Single replacements in a nanobody against a SpoIIAA-like protein

The target was a SpoIIAA-like protein from Pseudoalteromonas.

Target sequence: MAKFSYRATVDSKEKLIHAAAYGECVEANIIEMYKNLGLALKSNQLKSLVIDVSQLHITYDYPSVLTALQKLNQFVDGVTLARVISPSDTKSGLIEAFADKHGLAIKNFENYNDAVAWVHAVNT

Starting nanobody, numbered sequentially along the chain: EVQLLESGGGLVQPGGSLRLSCAASGFNFSDYNMYWVRQAPGKGPEWVSTIKEDGGSTYYADSVKGRFTISRDNSKNTLYLQMNSLRAEDTAVYYCAKELAASGGFVFMYRGQGTLVTVSS

A model of the two together, with the target as the first chain:
């Protein structure tokens, strides 16, 4: 199983960050990733993030997913976050439920273009 | 202001070749690692290739290894991607990207406008 990694690209034309994450991850990997992406958004005066997590393999349990969401909330507050997931993803429903509970603009998609379109629609 | 302008895309048949160029301005080109990233219709961004600032080391995604060659001319502030033996799955918008930060298993980049490559019979 591949080691955790991610890449991010600032798109100044469309005013968003495109990201993709890969490999096996633990809670700390996800928290650090969203902290760094949050900082990148702020330093570039951007509020929209589309991240492809369809190739990301979570190695921690459901209680740890919720704990991670609580910790990363501070990094994504005020961010419109679209996550592109695998059709076989069983944990992403927890993320949308958490977002709804906390008034966060976080939504999952199975198609990248739909994710980009949603981010643009929310921010106009 | 950093500007990256890709060119050289077009329609090509399977097995064909294209050479992409990226004109860079607004930064000291020779100080930065440079990247090609592509995005197929409806798909997320996919890293294609990396070249170090001095041109000494090159890296490729497995899907393009042996078919694509990244190069740079620091005297012309230009990045290149030579694409041979093109396949339908290479159809994508190709972006030149400048490294902003890299640490451990992650890379932040600034991307250009993109150039469309369509591989179709």

All structures and outcomes reported here were predicted computationally and, although plausible, have not been verified by experiment.

(1) Y110→W, in the nanobody's CDR3 loop, was expected to give a much weaker binder than the starting design, which remained the parent, meaning the best design so far. Y110 had rested against target V10 and S12 and formed a hydrogen bond with S12. The variant could not be placed reliably on the target. Tryptophan is bulkier than tyrosine and lacks its hydroxyl, and either difference may have mattered.

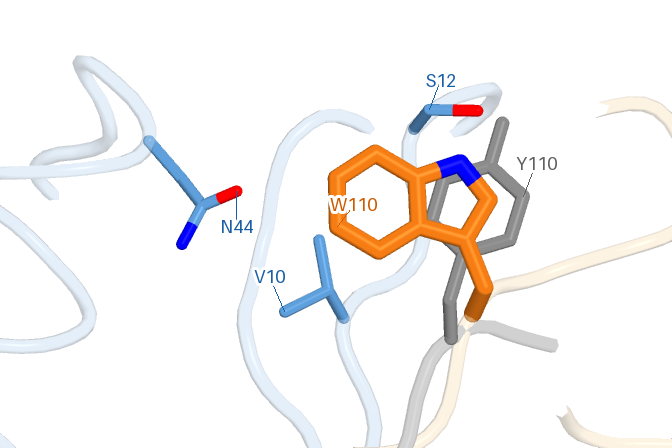
Y110→W laid onto the parent's pose near target V10, S12 and N44, with the old side chain in gray, the new one in orange and target residues in blue. Here and below, any dashes link polar atoms that lie close in one sampled model; some don't hold up in repeat predictions, and the text doesn't count them.

(2) With F106→L in CDR3, the design was expected to be a much weaker binder. The parent's phenylalanine lay against target Y6, on a strand, and N36, on a helix. No dependable binding arrangement emerged with leucine, which is also hydrophobic but may have spanned these residues less well than a flat ring.

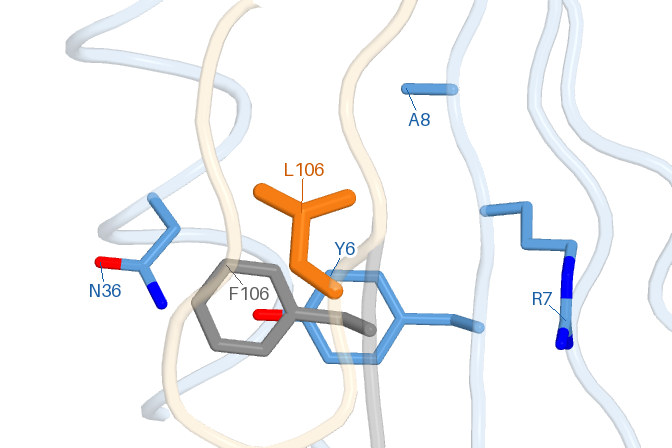
F106→L with target Y6, R7, A8 and N36.

(3) The CDR3 replacement F108→W was expected to produce a far weaker binder. F108 had contacted A8 on the target strand, whereas the tryptophan variant had no well-defined position on the target. The fused rings were possibly too large for the available space.

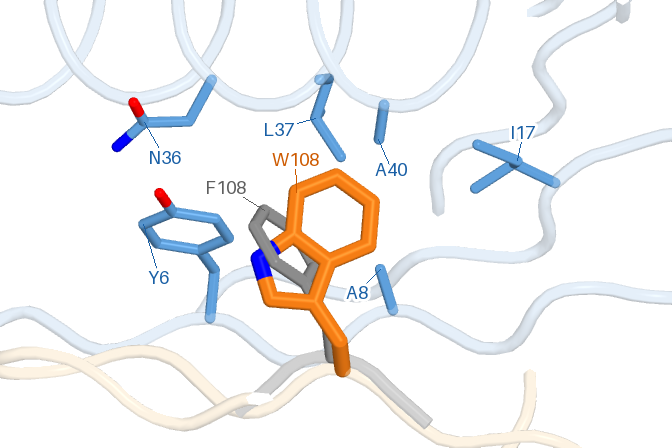
F108→W among target Y6, A8, I17, N36, L37 and A40.

(4) A much weaker binder was expected from F106→Q. The modelled complex was too uncertain to show what became of the contacts with target Y6 and N36. A flexible, polar amide was probably a poor substitute for the nonpolar face of phenylalanine.

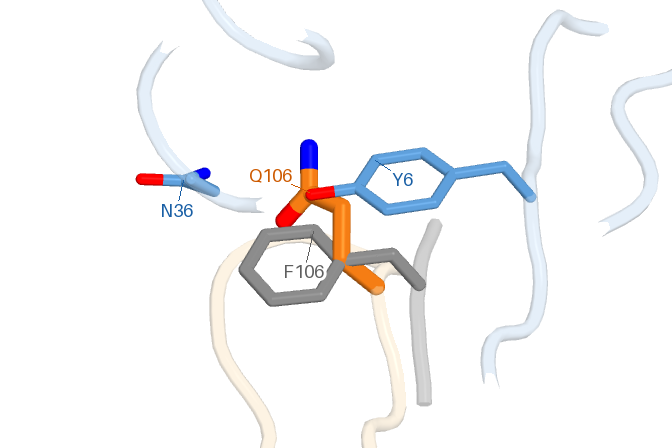
F106→Q beside target Y6 and N36.

(5) The design carrying F108→L was expected to be a much stronger binder and became the parent. Leucine kept the contact with target A8 and also reached A40 on the target helix. Elsewhere, binder P45 gained contact with target A20, and binder F106 with target A8. The branched aliphatic side chain appeared to fit between strand and helix better than either aromatic ring system.

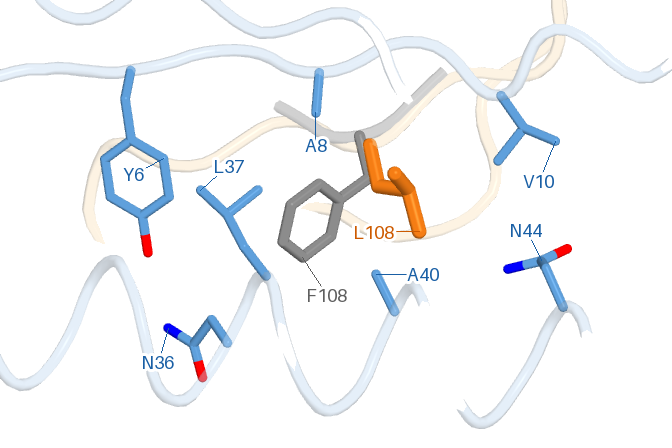
F108→L with nearby target residues, including A8, V10, L37 and A40.

(6) F106→D was expected to yield a far weaker binder than the new parent. Phenylalanine had engaged target Y6, A8, N36 and L37, while aspartate only grazed target R7. Binder Y110 also lost its packing and hydrogen bond with target S12, although binder P45 gained contacts with target H18 and A19, and binder V107 with target Y6. A short, charged side chain seemed unable to replace the ring's packing, even with an arginine nearby.

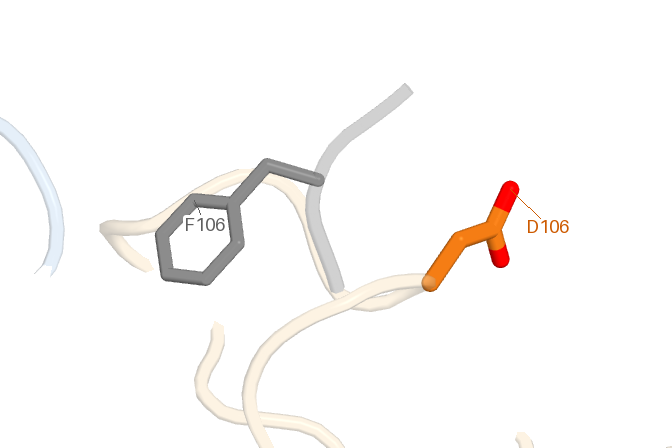
F106→D with the parent laid onto the variant's pose and no target residue close enough to be drawn.

(7) F106→L, this time in the parent containing L108, was expected to give a weaker binder. Leucine retained target Y6, A8 and N36 and added R7, but no longer reached L37. Binder L100 and L108 both gained contact with target V10. Unlike in design 2, a defined complex was predicted, but leucine apparently still fell short of the ring's reach toward the helix.

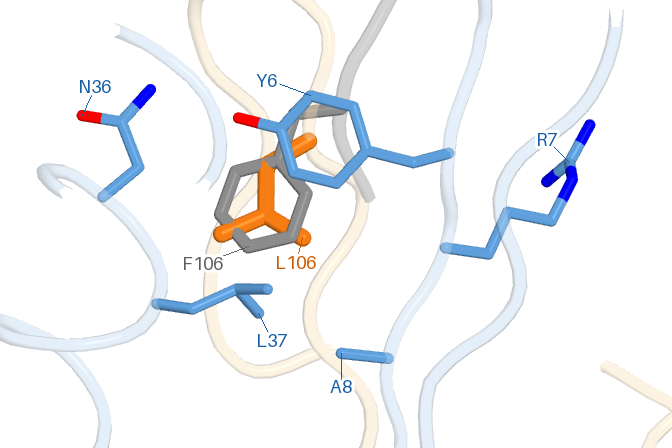
F106→L with target Y6, R7, A8, N36 and L37.

(8) After L108→E, the nanobody was expected to be a much weaker binder. Leucine had sat against target A8 and A40, and no reliable complex was obtained with glutamate. Alanine methyl groups offer nothing to offset a buried negative charge, which may explain the result.

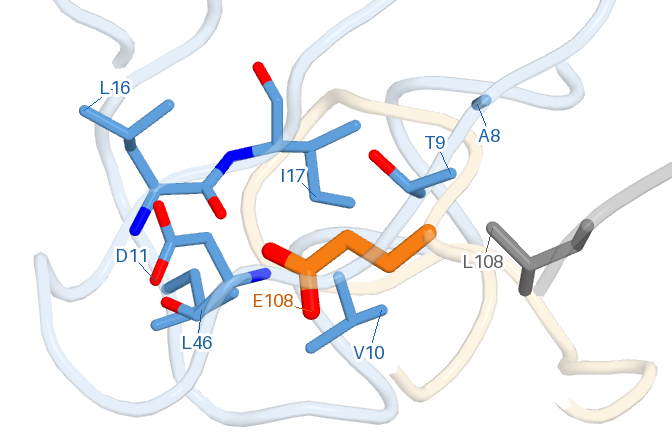
L108→E laid onto the parent's pose, with target residues including A8, V10, I17 and L46.

(9) G105→R, in CDR3, was expected to make a stronger binder, and this design became the parent. Glycine had contributed only a backbone hydrogen bond with target Y6. Arginine preserved that bond, lay against target F4 and S5, and formed a salt bridge with E32 on the target helix. The gain could have come from the added packing, the charge pairing or both.

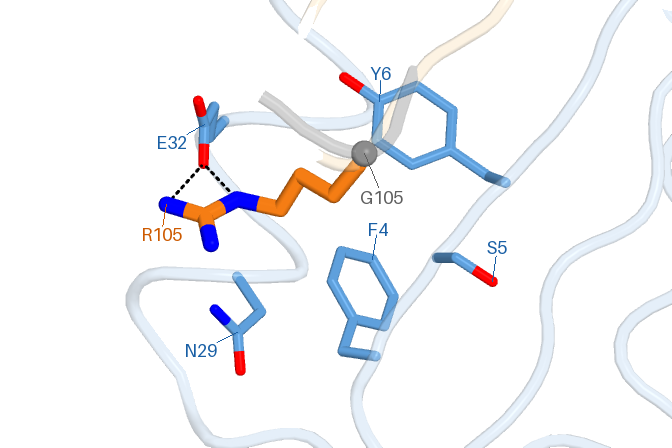
G105→R with target F4, S5, Y6, N29 and E32.

(10) The CDR3 replacement M109→I was expected to leave binding about the same and was not carried forward. Isoleucine maintained the backbone hydrogen bonds with target A8 and V10 and the contact with T9, but not that with R7. In the binder's framework, Q39 and G42 lost their interactions with target Y112, while P45 lost a hydrogen bond to target Y22 and gained contact with target H18. The preserved backbone pairing may have mattered more than these shifts.

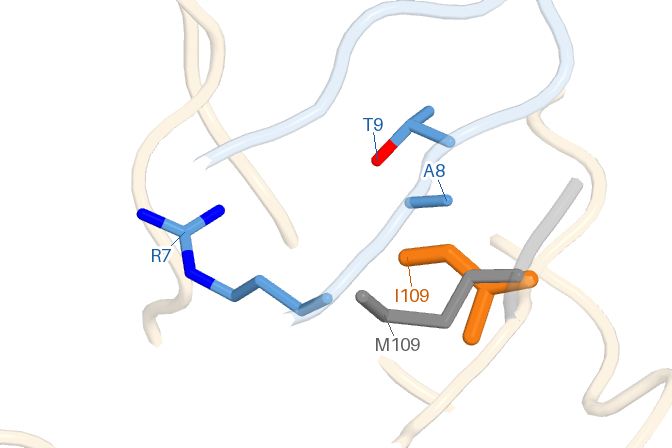
M109→I beside target R7, A8 and T9.

(11) A far weaker binder was expected with F106→V. The ring had touched target Y6, R7, A8, N36 and L37, of which valine kept only Y6. Binder R105 and V107 both lost their backbone hydrogen bonds with target Y6, and R105 also lost contact with target F4. A new hydrogen bond from binder G44 to target D52 and contacts of binder P45 with target H18 and A19 did not compensate. The ring may therefore have helped hold the neighbouring backbone against the target strand.

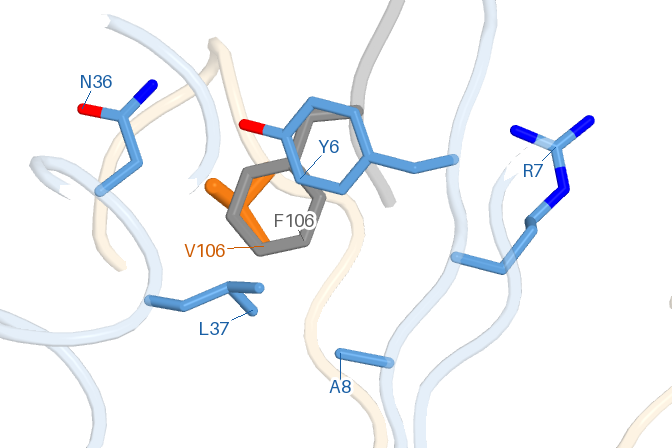
F106→V with target Y6, R7, A8, N36 and L37.

(12) The design with Y35→H, in CDR1, was expected to bind about as well as the parent, which was retained. Neither tyrosine nor histidine made a persistent contact with the target, consistent with a position that contributed little directly to the interface.

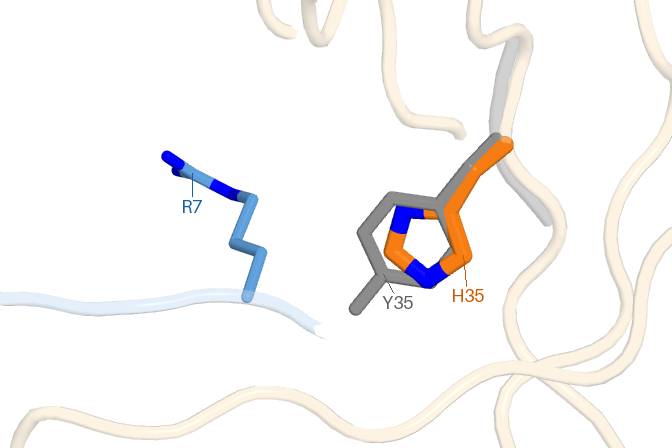
Y35→H with target R7.

(13) V107→P, in CDR3, was expected to result in a much weaker binder. The valine backbone had formed hydrogen bonds with the backbone of target Y6 and A8, as in paired β-strands. The proline variant could not be positioned with any certainty. Proline lacks an amide hydrogen and restricts the backbone, so it probably disrupted this pairing.

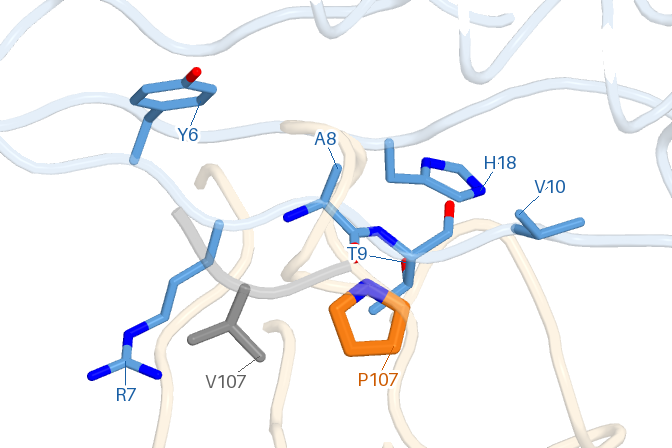
V107→P laid onto the parent's pose, with target Y6 through V10 and H18.

(14) R105→M was expected to give a binder of similar strength, and the parent kept its arginine. Methionine preserved the backbone hydrogen bond with target Y6 and the packing against F4, but lost the S5 contact and the E32 salt bridge. This suggested that the salt bridge was dispensable, and that the advantage over glycine lay more in a long side chain reaching target F4.

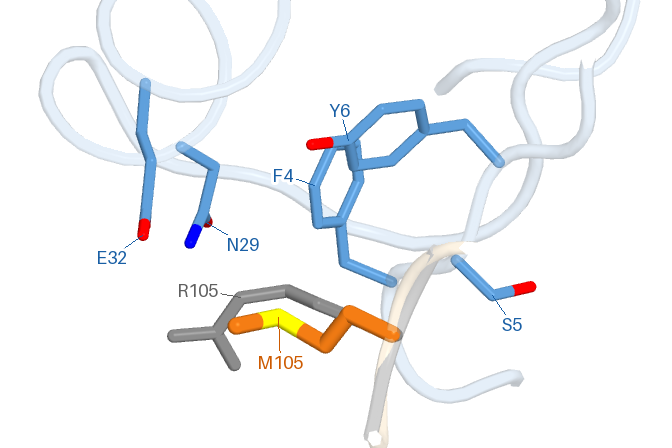
R105→M with target F4, S5, Y6, N29 and E32.

(15) With L108→V, a much weaker binder was expected. Valine still touched target A40 but lost A8. Being one carbon shorter and branched closer to the backbone, it presumably could not bridge strand and helix as leucine had.

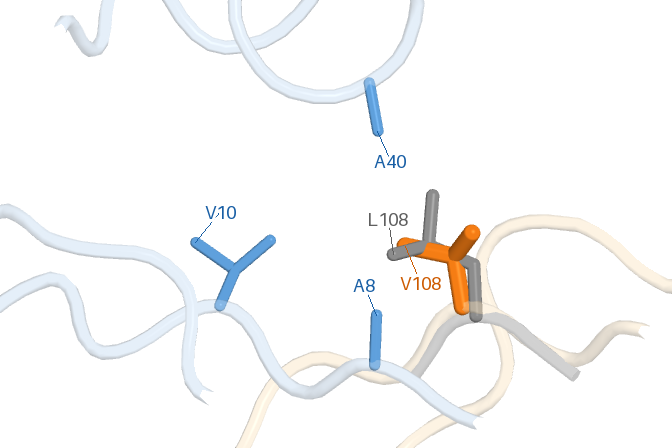
L108→V near target A8, V10 and A40.

(16) The M109→E design was expected to be a far weaker binder. Methionine had lain across target R7 and T9 while its backbone paired with target A8 and V10. The variant gave no trustworthy complex, despite the potential for glutamate to pair with target R7. Since isoleucine was tolerated, the position appeared to prefer a nonpolar side chain.

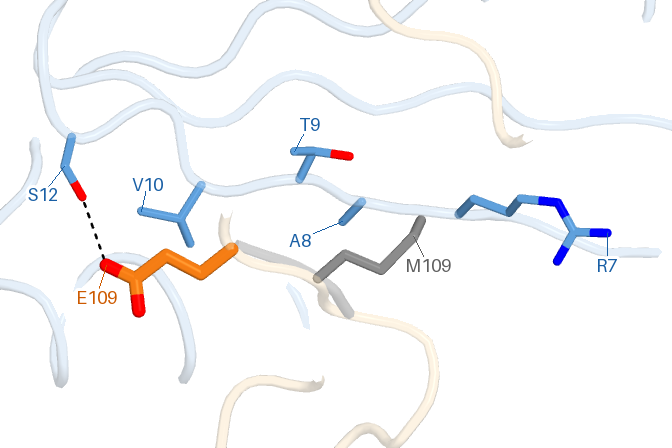
M109→E with target R7, A8, T9, V10 and S12.

The best design overall was design 9, which carried G105→R/F108→L. It was expected to be a much stronger binder than the starting nanobody, and its interface was predicted with confidence.

Final sequence: EVQLLESGGGLVQPGGSLRLSCAASGFNFSDYNMYWVRQAPGKGPEWVSTIKEDGGSTYYADSVKGRFTISRDNSKNTLYLQMNSLRAEDTAVYYCAKELAASGRFVLMYRGQGTLVTVSS

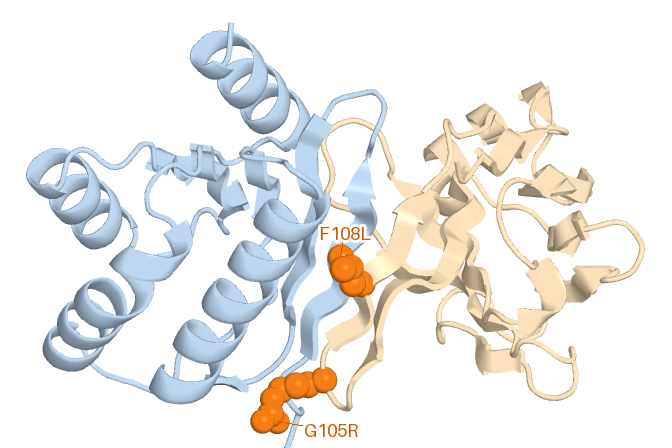
The final complex, with the target in pale blue, the binder in pale orange and the side chains from G105→R/F108→L as orange spheres.

The predictions favored a binder whose CDR3 ran alongside the target strand from Y6 to V10, held by backbone hydrogen bonds from binder positions 105, 107 and 109 and the adjoining framework residue R111. R111 also formed a salt bridge with target D11 and a hydrogen bond with target H18. Further framework contacts joined binder Q39, G42 and P45 to target Y112, binder W47 to target R7, and binder Q113 to target K13. These framework positions were not varied, so their side-chain preferences remained unknown.

Within CDR3, the predictions favored hydrophobic side chains sized to touch both the target strand and the adjacent helix: phenylalanine at 106 and leucine at 108. They also favored a long side chain such as arginine or methionine at 105, methionine or isoleucine at 109, and tyrosine over tryptophan at 110. At 107 they favored valine, whose backbone could pair with the strand. The replacements to avoid, on these predictions, were smaller or polar residues at 106, proline at 107, aromatic or shorter side chains at 108, and a negative charge at 106, 108 or 109.